The target was a Uma2 family endonuclease from Bacillaceae.

Target sequence: MFGSNLQVVFLFEDEQKGTKNVTVMPDLSIICDRTKLRQGRCYGAPDLVVEVLSPSTAHNDRLLKRHYYEKAGVREYWLVDYQHQVMEKYVWQSGTFQLEDVYDATNGAAASTTFPEVRFSVKEIFAFLTS

Starting minibinder sequence: RRVKVLGAKIVEEKGKNGGKKYTIYFPLPLDFDSPPVYVILTFRVSEDEDEDEDDERKAEILLRLASALIR

Co-folded model of the target and the binder:
């Protein structure tokens, strides 16, 4: 049913069971390496992933996805919380995500660290919610 | 079906549950360390009620982000 989203496939090594195949469906991905793209799937880590948090999102499911993105080496991860109108930006450094910036409607434009040309107004992203 | 927008391609498809699926392919500007050939996002927007407001709000945010990326 929701197989219309881009599927991202990670192959992780598990000492107890060998290679583990994990499939996730990010809300938005930026992928620089075309060789990872086969028949609508991405095999390996995207360069940037966005997840939009909603009130109905299960807390454990969100943490599990973040864990896999971090383990796979996704370079940049955005968590967008429209309920609180906040965006958190994490950058992968030395095996872990480090929180680099937190944006809201009051403090300006967000920008990707990996792709500096990607810039936008956080206020405009959430504007439909307040009016 | 296909829609051409300023160096980007947007493909709209009928979703399985009566909603819509959007896939956006566009080249990003050069000068990245590893410049992307495409930014790819796929999301579903429900046109019918009972799809909850969370799906609609999520889709609107993703559409606004995609619009910012292709400017």

All structures were computer models, and all effects on binding were predicted from them rather than measured.

The first design changed Lys58 to Arg in the binder's helix, where the lysine formed a salt bridge with target Asp27 and touched Val52. The modelled interface was likely equal to the starting one, which remained the baseline. Arginine kept both contacts, suggesting that either positive side chain could serve the aspartate.

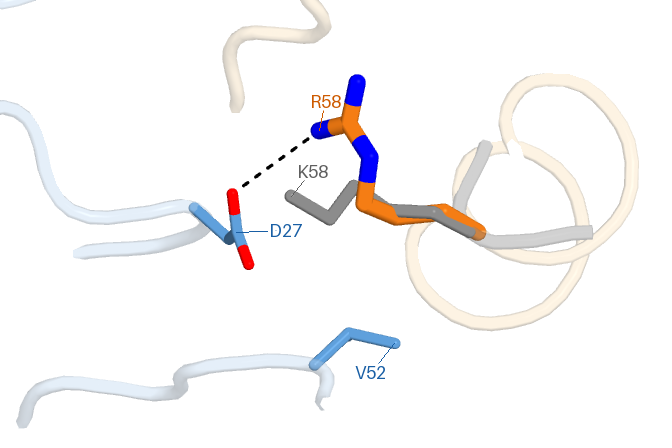
Lys58 to Arg, with the old side chain gray, the new one orange, and target Asp27 and Val52 blue. Here and below, any dashes link polar atoms that lie close in one sampled model; the discussion ignores those that don't recur across predictions.

Lys21 to Leu altered a residue on the binder's second strand that lay against target Ser4. Predicted affinity increased, and this design became the baseline. Leucine met target Asn5 and Met25, while binder Val11, Glu13 and Thr23 gained contacts with target Ser4 or Asn5. A nonpolar side chain probably settled better beside the methionine.

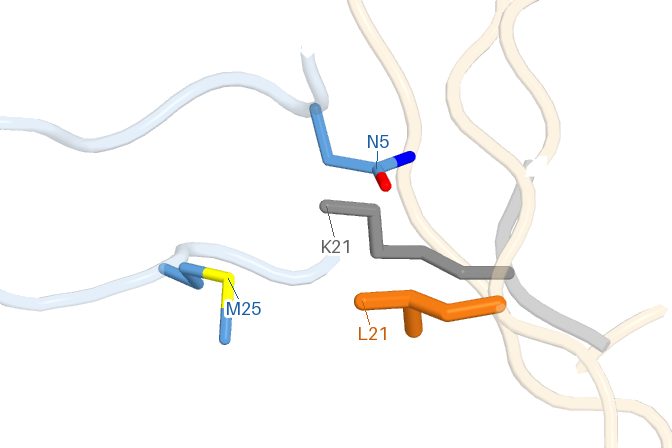
Lys21 to Leu by target Asn5 and Met25, with the old binder overlaid on the new pose.

Leu30 to Phe came with Arg64 to His. The loop leucine had touched target Phe115; the helical arginine had lain across target Ile125 and Phe128 and hydrogen-bonded to the Glu124 backbone. Modelled binding dropped. No reliable pose emerged, leaving the cause unresolved.

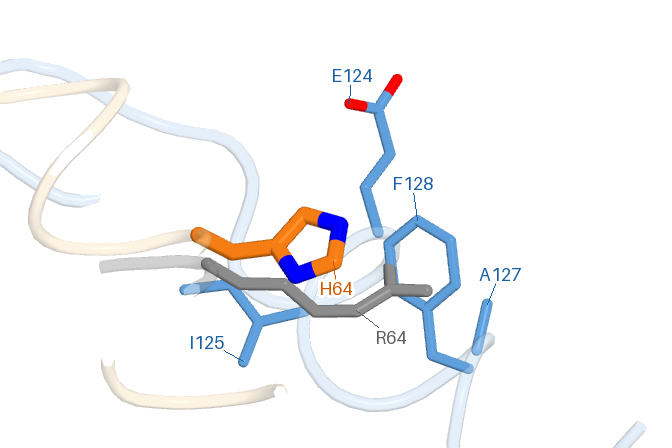
Arg64 to His near target Glu124, Ile125 and Phe128.

Arg57 to Lys and Arg64 to Gln replaced two helical arginines that shared target Phe128, with Arg57 also touching target Tyr82 and Leu129. The computed interface likely matched the baseline's. Lysine kept all three partners, whereas glutamine retained only target Ile125, so the hydrogen bond from Arg64 appeared dispensable.

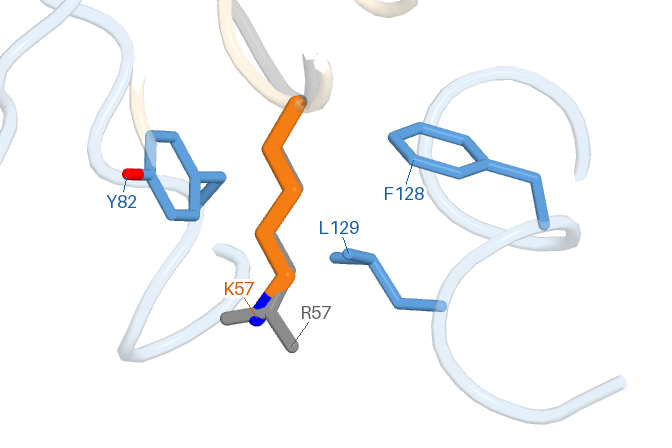
Arg57 to Lys beside target Tyr82, Phe128 and Leu129.

Val11 to Phe, on the first strand, accompanied Leu62 to Met in the helix. Valine had touched target Gly3, Ser4 and Asn5, and leucine target Asp27 and Val52. Expected affinity decreased. Phenylalanine reached target Met1 instead, methionine lost Val52, and binder Tyr25 lost its hydrogen bond to target Leu6. Either edit could have spoiled the fit.

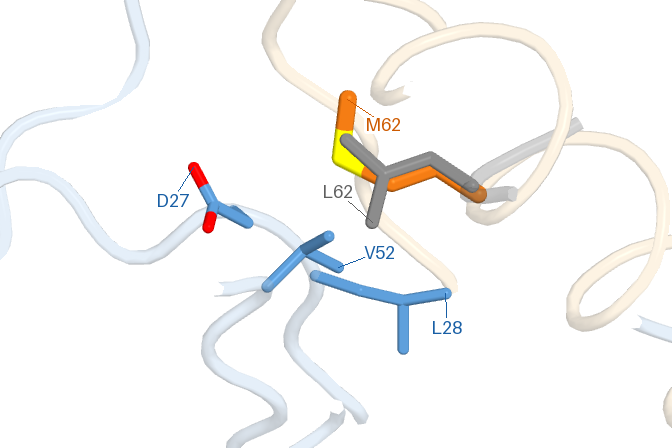
Leu62 to Met near target Asp27, Leu28 and Val52.

Asp31 to Ser was paired with Ile40 to Val. The loop aspartate had no consistent partner; the isoleucine, on the third strand, touched target Leu6 and paired backbones with Ser29. Binding fell in the model. Valine preserved both contacts and serine grazed target Glu117, but binder Tyr25 again lost its bond to Leu6. The edited residues' own contacts offered little explanation.

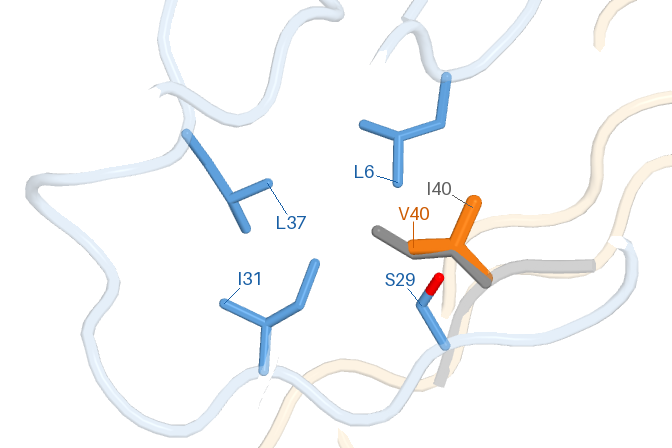
Ile40 to Val among target Leu6, Ser29, Ile31 and Leu37.

Pro36 to Gly, at a loop position without lasting target contact, came with Ile40 to Gln, beside target Leu6 and Ser29. The predicted interface was likely worse than the baseline's. The binder shifted, both new residues only brushed the target, and contacts with target Ser4 and Asn5 were lost. A looser loop or a polar group against Leu6 might have unsettled the strand pairing.

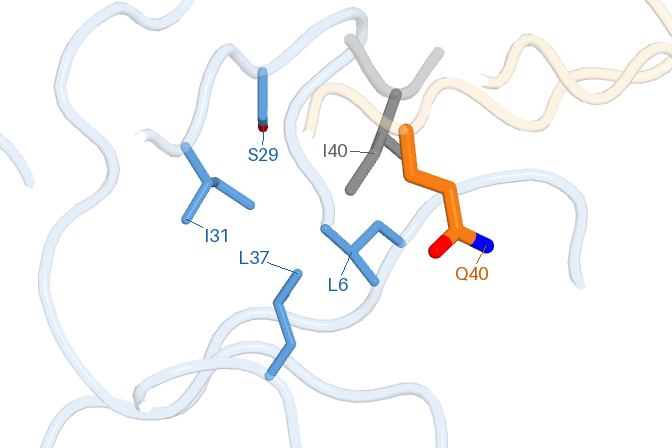
Ile40 to Gln among target Leu6, Ser29, Ile31 and Leu37.

Ile40 to Val was then made alone, at the same contact with target Leu6 and Ser29. Computed affinity was maintained, and the baseline kept isoleucine. Both interactions survived the shorter side chain, implying that the earlier loss with valine arose from Asp31 to Ser or from the combination.

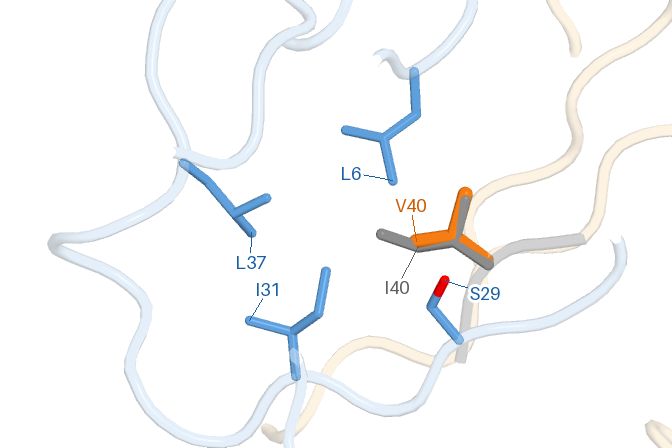
Ile40 to Val with target Leu6, Ser29, Ile31 and Leu37.

Leu62 to Val shortened the helical residue facing target Asp27 and Val52. Modelled binding dropped. Valine traded Val52 for target Leu28, and the binder moved, giving up contacts with target Ser4 and Asn5. Since methionine had also missed Val52, leucine's shape probably mattered more than length alone.

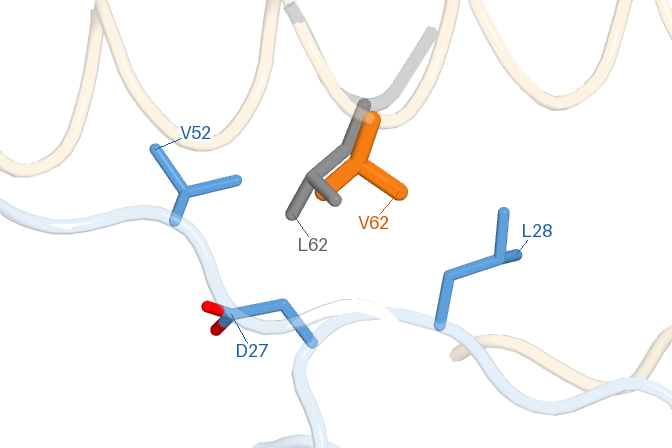
Leu62 to Val near target Asp27, Leu28 and Val52.

Glu13 to His changed a first-strand residue that lay against target Ser4 and Asn5 and hydrogen-bonded to the latter's backbone. The computed interface was likely poorer than the baseline's. Histidine found no lasting partner, and binder Thr23 lost Asn5, suggesting that the carboxylate had helped secure this target loop.

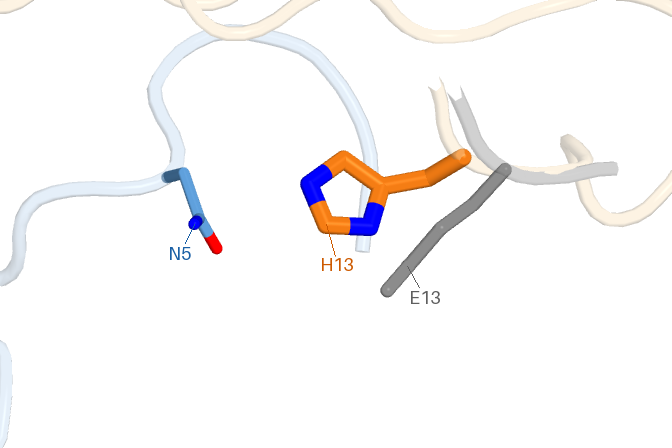
Glu13 to His by target Asn5, with the old binder overlaid on the new pose.

Lys58 to Phe and Leu65 to Ala replaced the helical lysine paired with target Asp27 and a leucine resting on target Phe120 and Ile125. Predicted affinity decreased sharply, and the binder could not be placed with confidence. Losing the salt bridge and losing nonpolar bulk were both plausible causes.

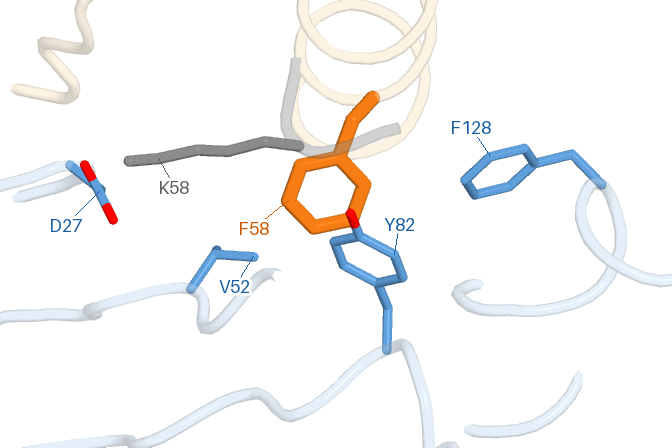
Lys58 to Phe overlaid on the earlier pose, near target Asp27, Val52, Tyr82 and Phe128.

Leu21 to Ile and Leu62 to Tyr altered the leucines touching target Asn5 and Met25, and target Asp27 and Val52, respectively. Binding fell steeply in the model, with no dependable pose. Tyrosine may have been too bulky beneath the helix, although its effect was not isolated.

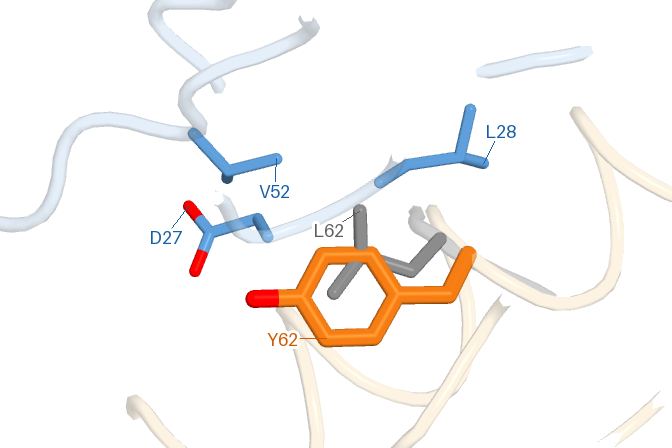
Leu62 to Tyr near target Asp27, Leu28 and Val52.

Tyr22 to Gln accompanied Leu65 to Phe. The second-strand tyrosine had only skimmed target Asn5, while the leucine met target Phe120 and Ile125. The modelled interface was likely worse than the baseline's. Glutamine made no steady contact; phenylalanine reached target Val50, Trp78 and Met87 but left Ile125. Contacts lost at target Ser4 and Asn5 may have outweighed the added packing.

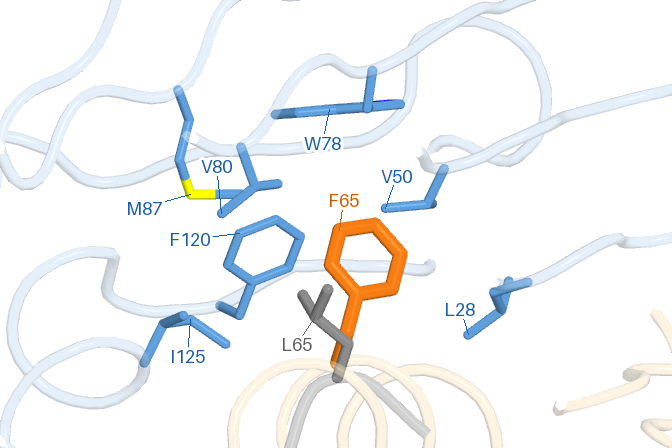
Leu65 to Phe among target Val50, Trp78, Met87, Phe120 and Ile125.

Glu13 to Phe returned to the residue holding target Ser4 and Asn5. Expected affinity decreased. The ring merely brushed target Phe2 and Gly3, and binder Tyr25 lost its hydrogen bonds to target Ser4 and Leu6. As with histidine, a ring seemed a poor substitute for the flexible, hydrogen-bonding glutamate.

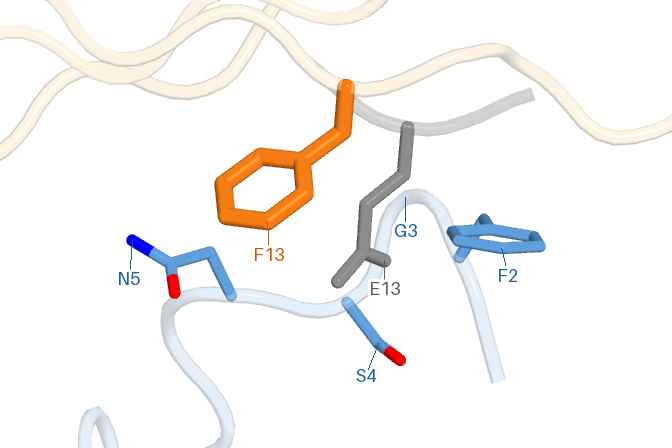
Glu13 to Phe beside target Phe2, Gly3, Ser4 and Asn5.

Ile40 to Tyr and Thr42 to Tyr enlarged third-strand residues whose backbones paired with target Ser29 and Asp27. Modelled binding dropped. The pairing survived, Tyr40 reached target Ile31 and Leu37, and Tyr42 met target Asn5. However, binder Val11, Glu13 and Thr23 lost contacts with target Ser4 or Asn5, perhaps because the rings crowded that loop.

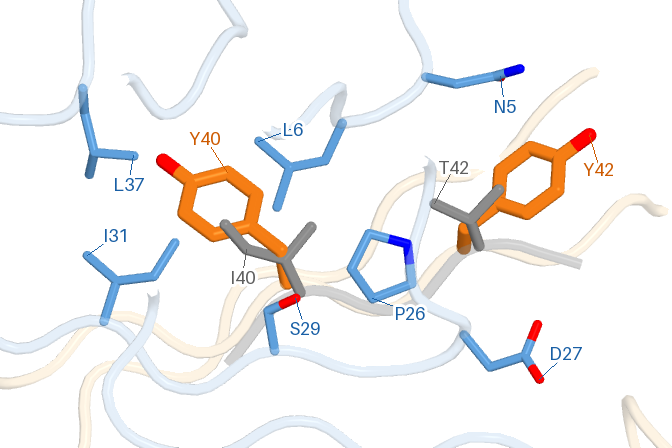
Ile40 to Tyr and Thr42 to Tyr along target Asn5, Leu6, Asp27, Ser29, Ile31 and Leu37.

Tyr25 to His came with Arg57 to Gln. The second-strand tyrosine had hydrogen-bonded to the backbone of target Ser4 and Leu6; the arginine lay on target Tyr82, Phe128 and Leu129. The predicted interface likely fell below the baseline's. Glutamine kept those partners and added a hydrogen bond to Tyr82, but histidine disengaged and the binder shifted. This pointed toward the missing tyrosine without isolating it.

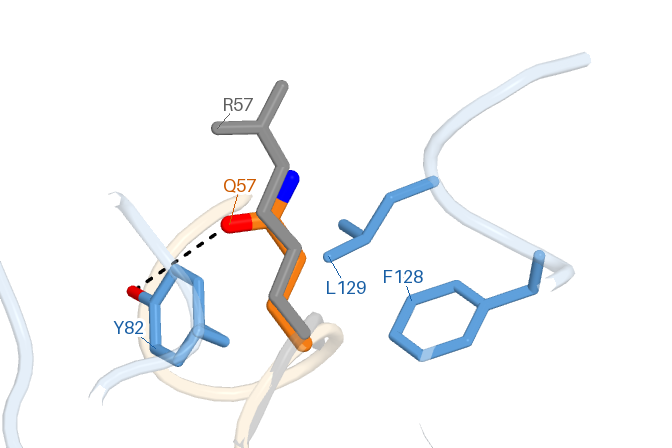
Arg57 to Gln beside target Tyr82, Phe128 and Leu129.

Thr42 to Gln was combined with Leu69 to Ile. Threonine had paired backbones with target Asp27, and the helical leucine touched target Leu28, Ile30 and Val118. Computed affinity increased, and both edits joined Leu21 in the baseline. Isoleucine kept the same partners. Glutamine preserved the pairing and added hydrogen bonds to the backbone of target Leu6 and Pro26, though binder Tyr25 lost its own to Leu6. The amide's reach was a plausible benefit, but neither edit was tested alone.

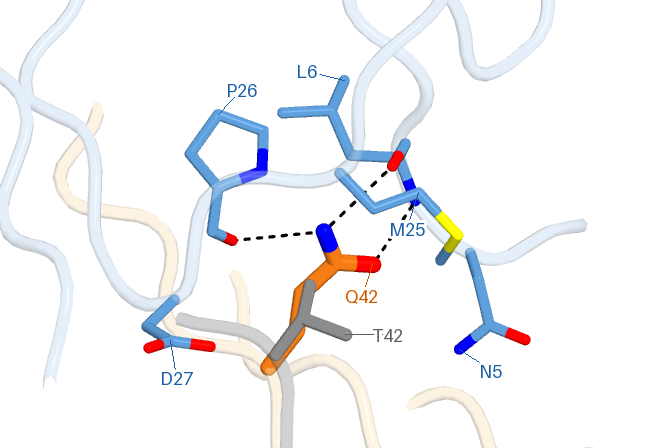
Thr42 to Gln among target Asn5, Leu6, Met25, Pro26 and Asp27.

Arg57 to Phe removed the charge facing target Tyr82, Phe128 and Leu129. Binding held steady in the model, and the baseline kept arginine. The ring touched the same three residues, suggesting that packing mattered more here than charge.

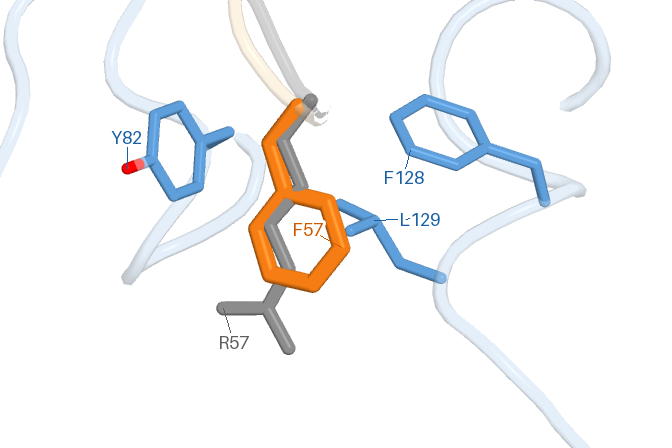
Arg57 to Phe beside target Tyr82, Phe128 and Leu129.

Gly7 to Asp and Pro27 to Tyr changed residues on the first and second strands, neither in regular contact with the target. The predicted interface was likely far better than the baseline's, and both edits were kept. Aspartate made no steady contact and tyrosine only grazed target Arg34. Binder Val37 gained target Ile30, binder Ile40 lost target Ile31, and binder Asp31 approached the like-charged target Glu117. These contacts did not explain so large a gain. Glycine and proline often suit strands poorly, so replacing them may have steadied the binder's sheet.

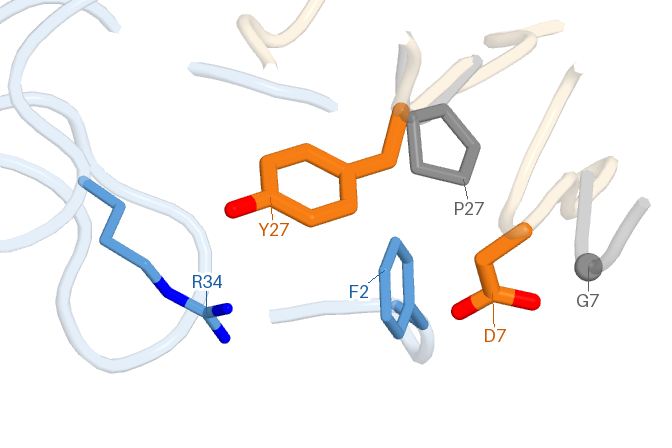
Pro27 to Tyr and Gly7 to Asp, with target Phe2 and Arg34.

That design was the best overall and was predicted to bind far better than the start. It carried Gly7 to Asp, Lys21 to Leu, Pro27 to Tyr, Thr42 to Gln and Leu69 to Ile.

Final sequence: RRVKVLDAKIVEEKGKNGGKLYTIYFYLPLDFDSPPVYVILQFRVSEDEDEDEDDERKAEILLRLASAIIR

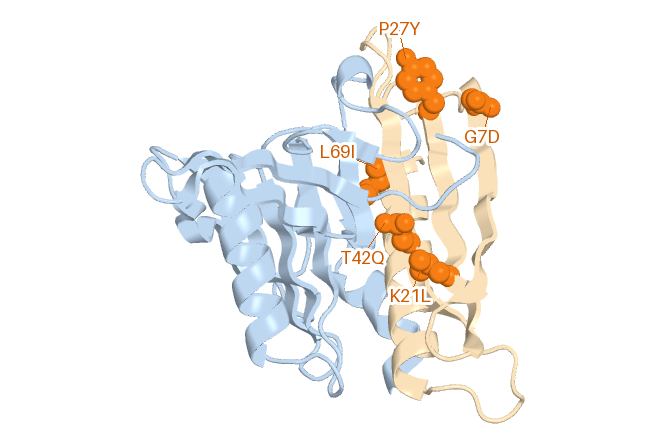
The final complex, with the target pale blue, the binder pale orange, and side chains differing from the start as orange spheres.

The predictions favored a binder that held this target in three places. Its third strand paired backbones through Tyr38, Ile40 and Gln42 with target Ile31, Ser29 and Asp27; isoleucine or valine served at 40, and the best design had a long amide at 42. Its sheet gripped the target's N-terminal loop through nonpolar Val11 and Leu21 and hydrogen bonds from Glu13, Thr23 and Tyr25. Its helix laid Ile61, Leu62, Leu65 and Ile69 on a largely hydrophobic surface, with lysine or arginine at 58 for target Asp27, and binder Asp54 bonding to target Ser56 and Tyr82.

Binder position 57 tolerated lysine or phenylalanine, and Asp7 with Tyr27 was strongly favored as a pair despite little direct contact. The predictions disfavored rings at 13, every design that replaced Leu62 or Leu65, and added bulk that came at the expense of the hold on target Ser4 and Asn5.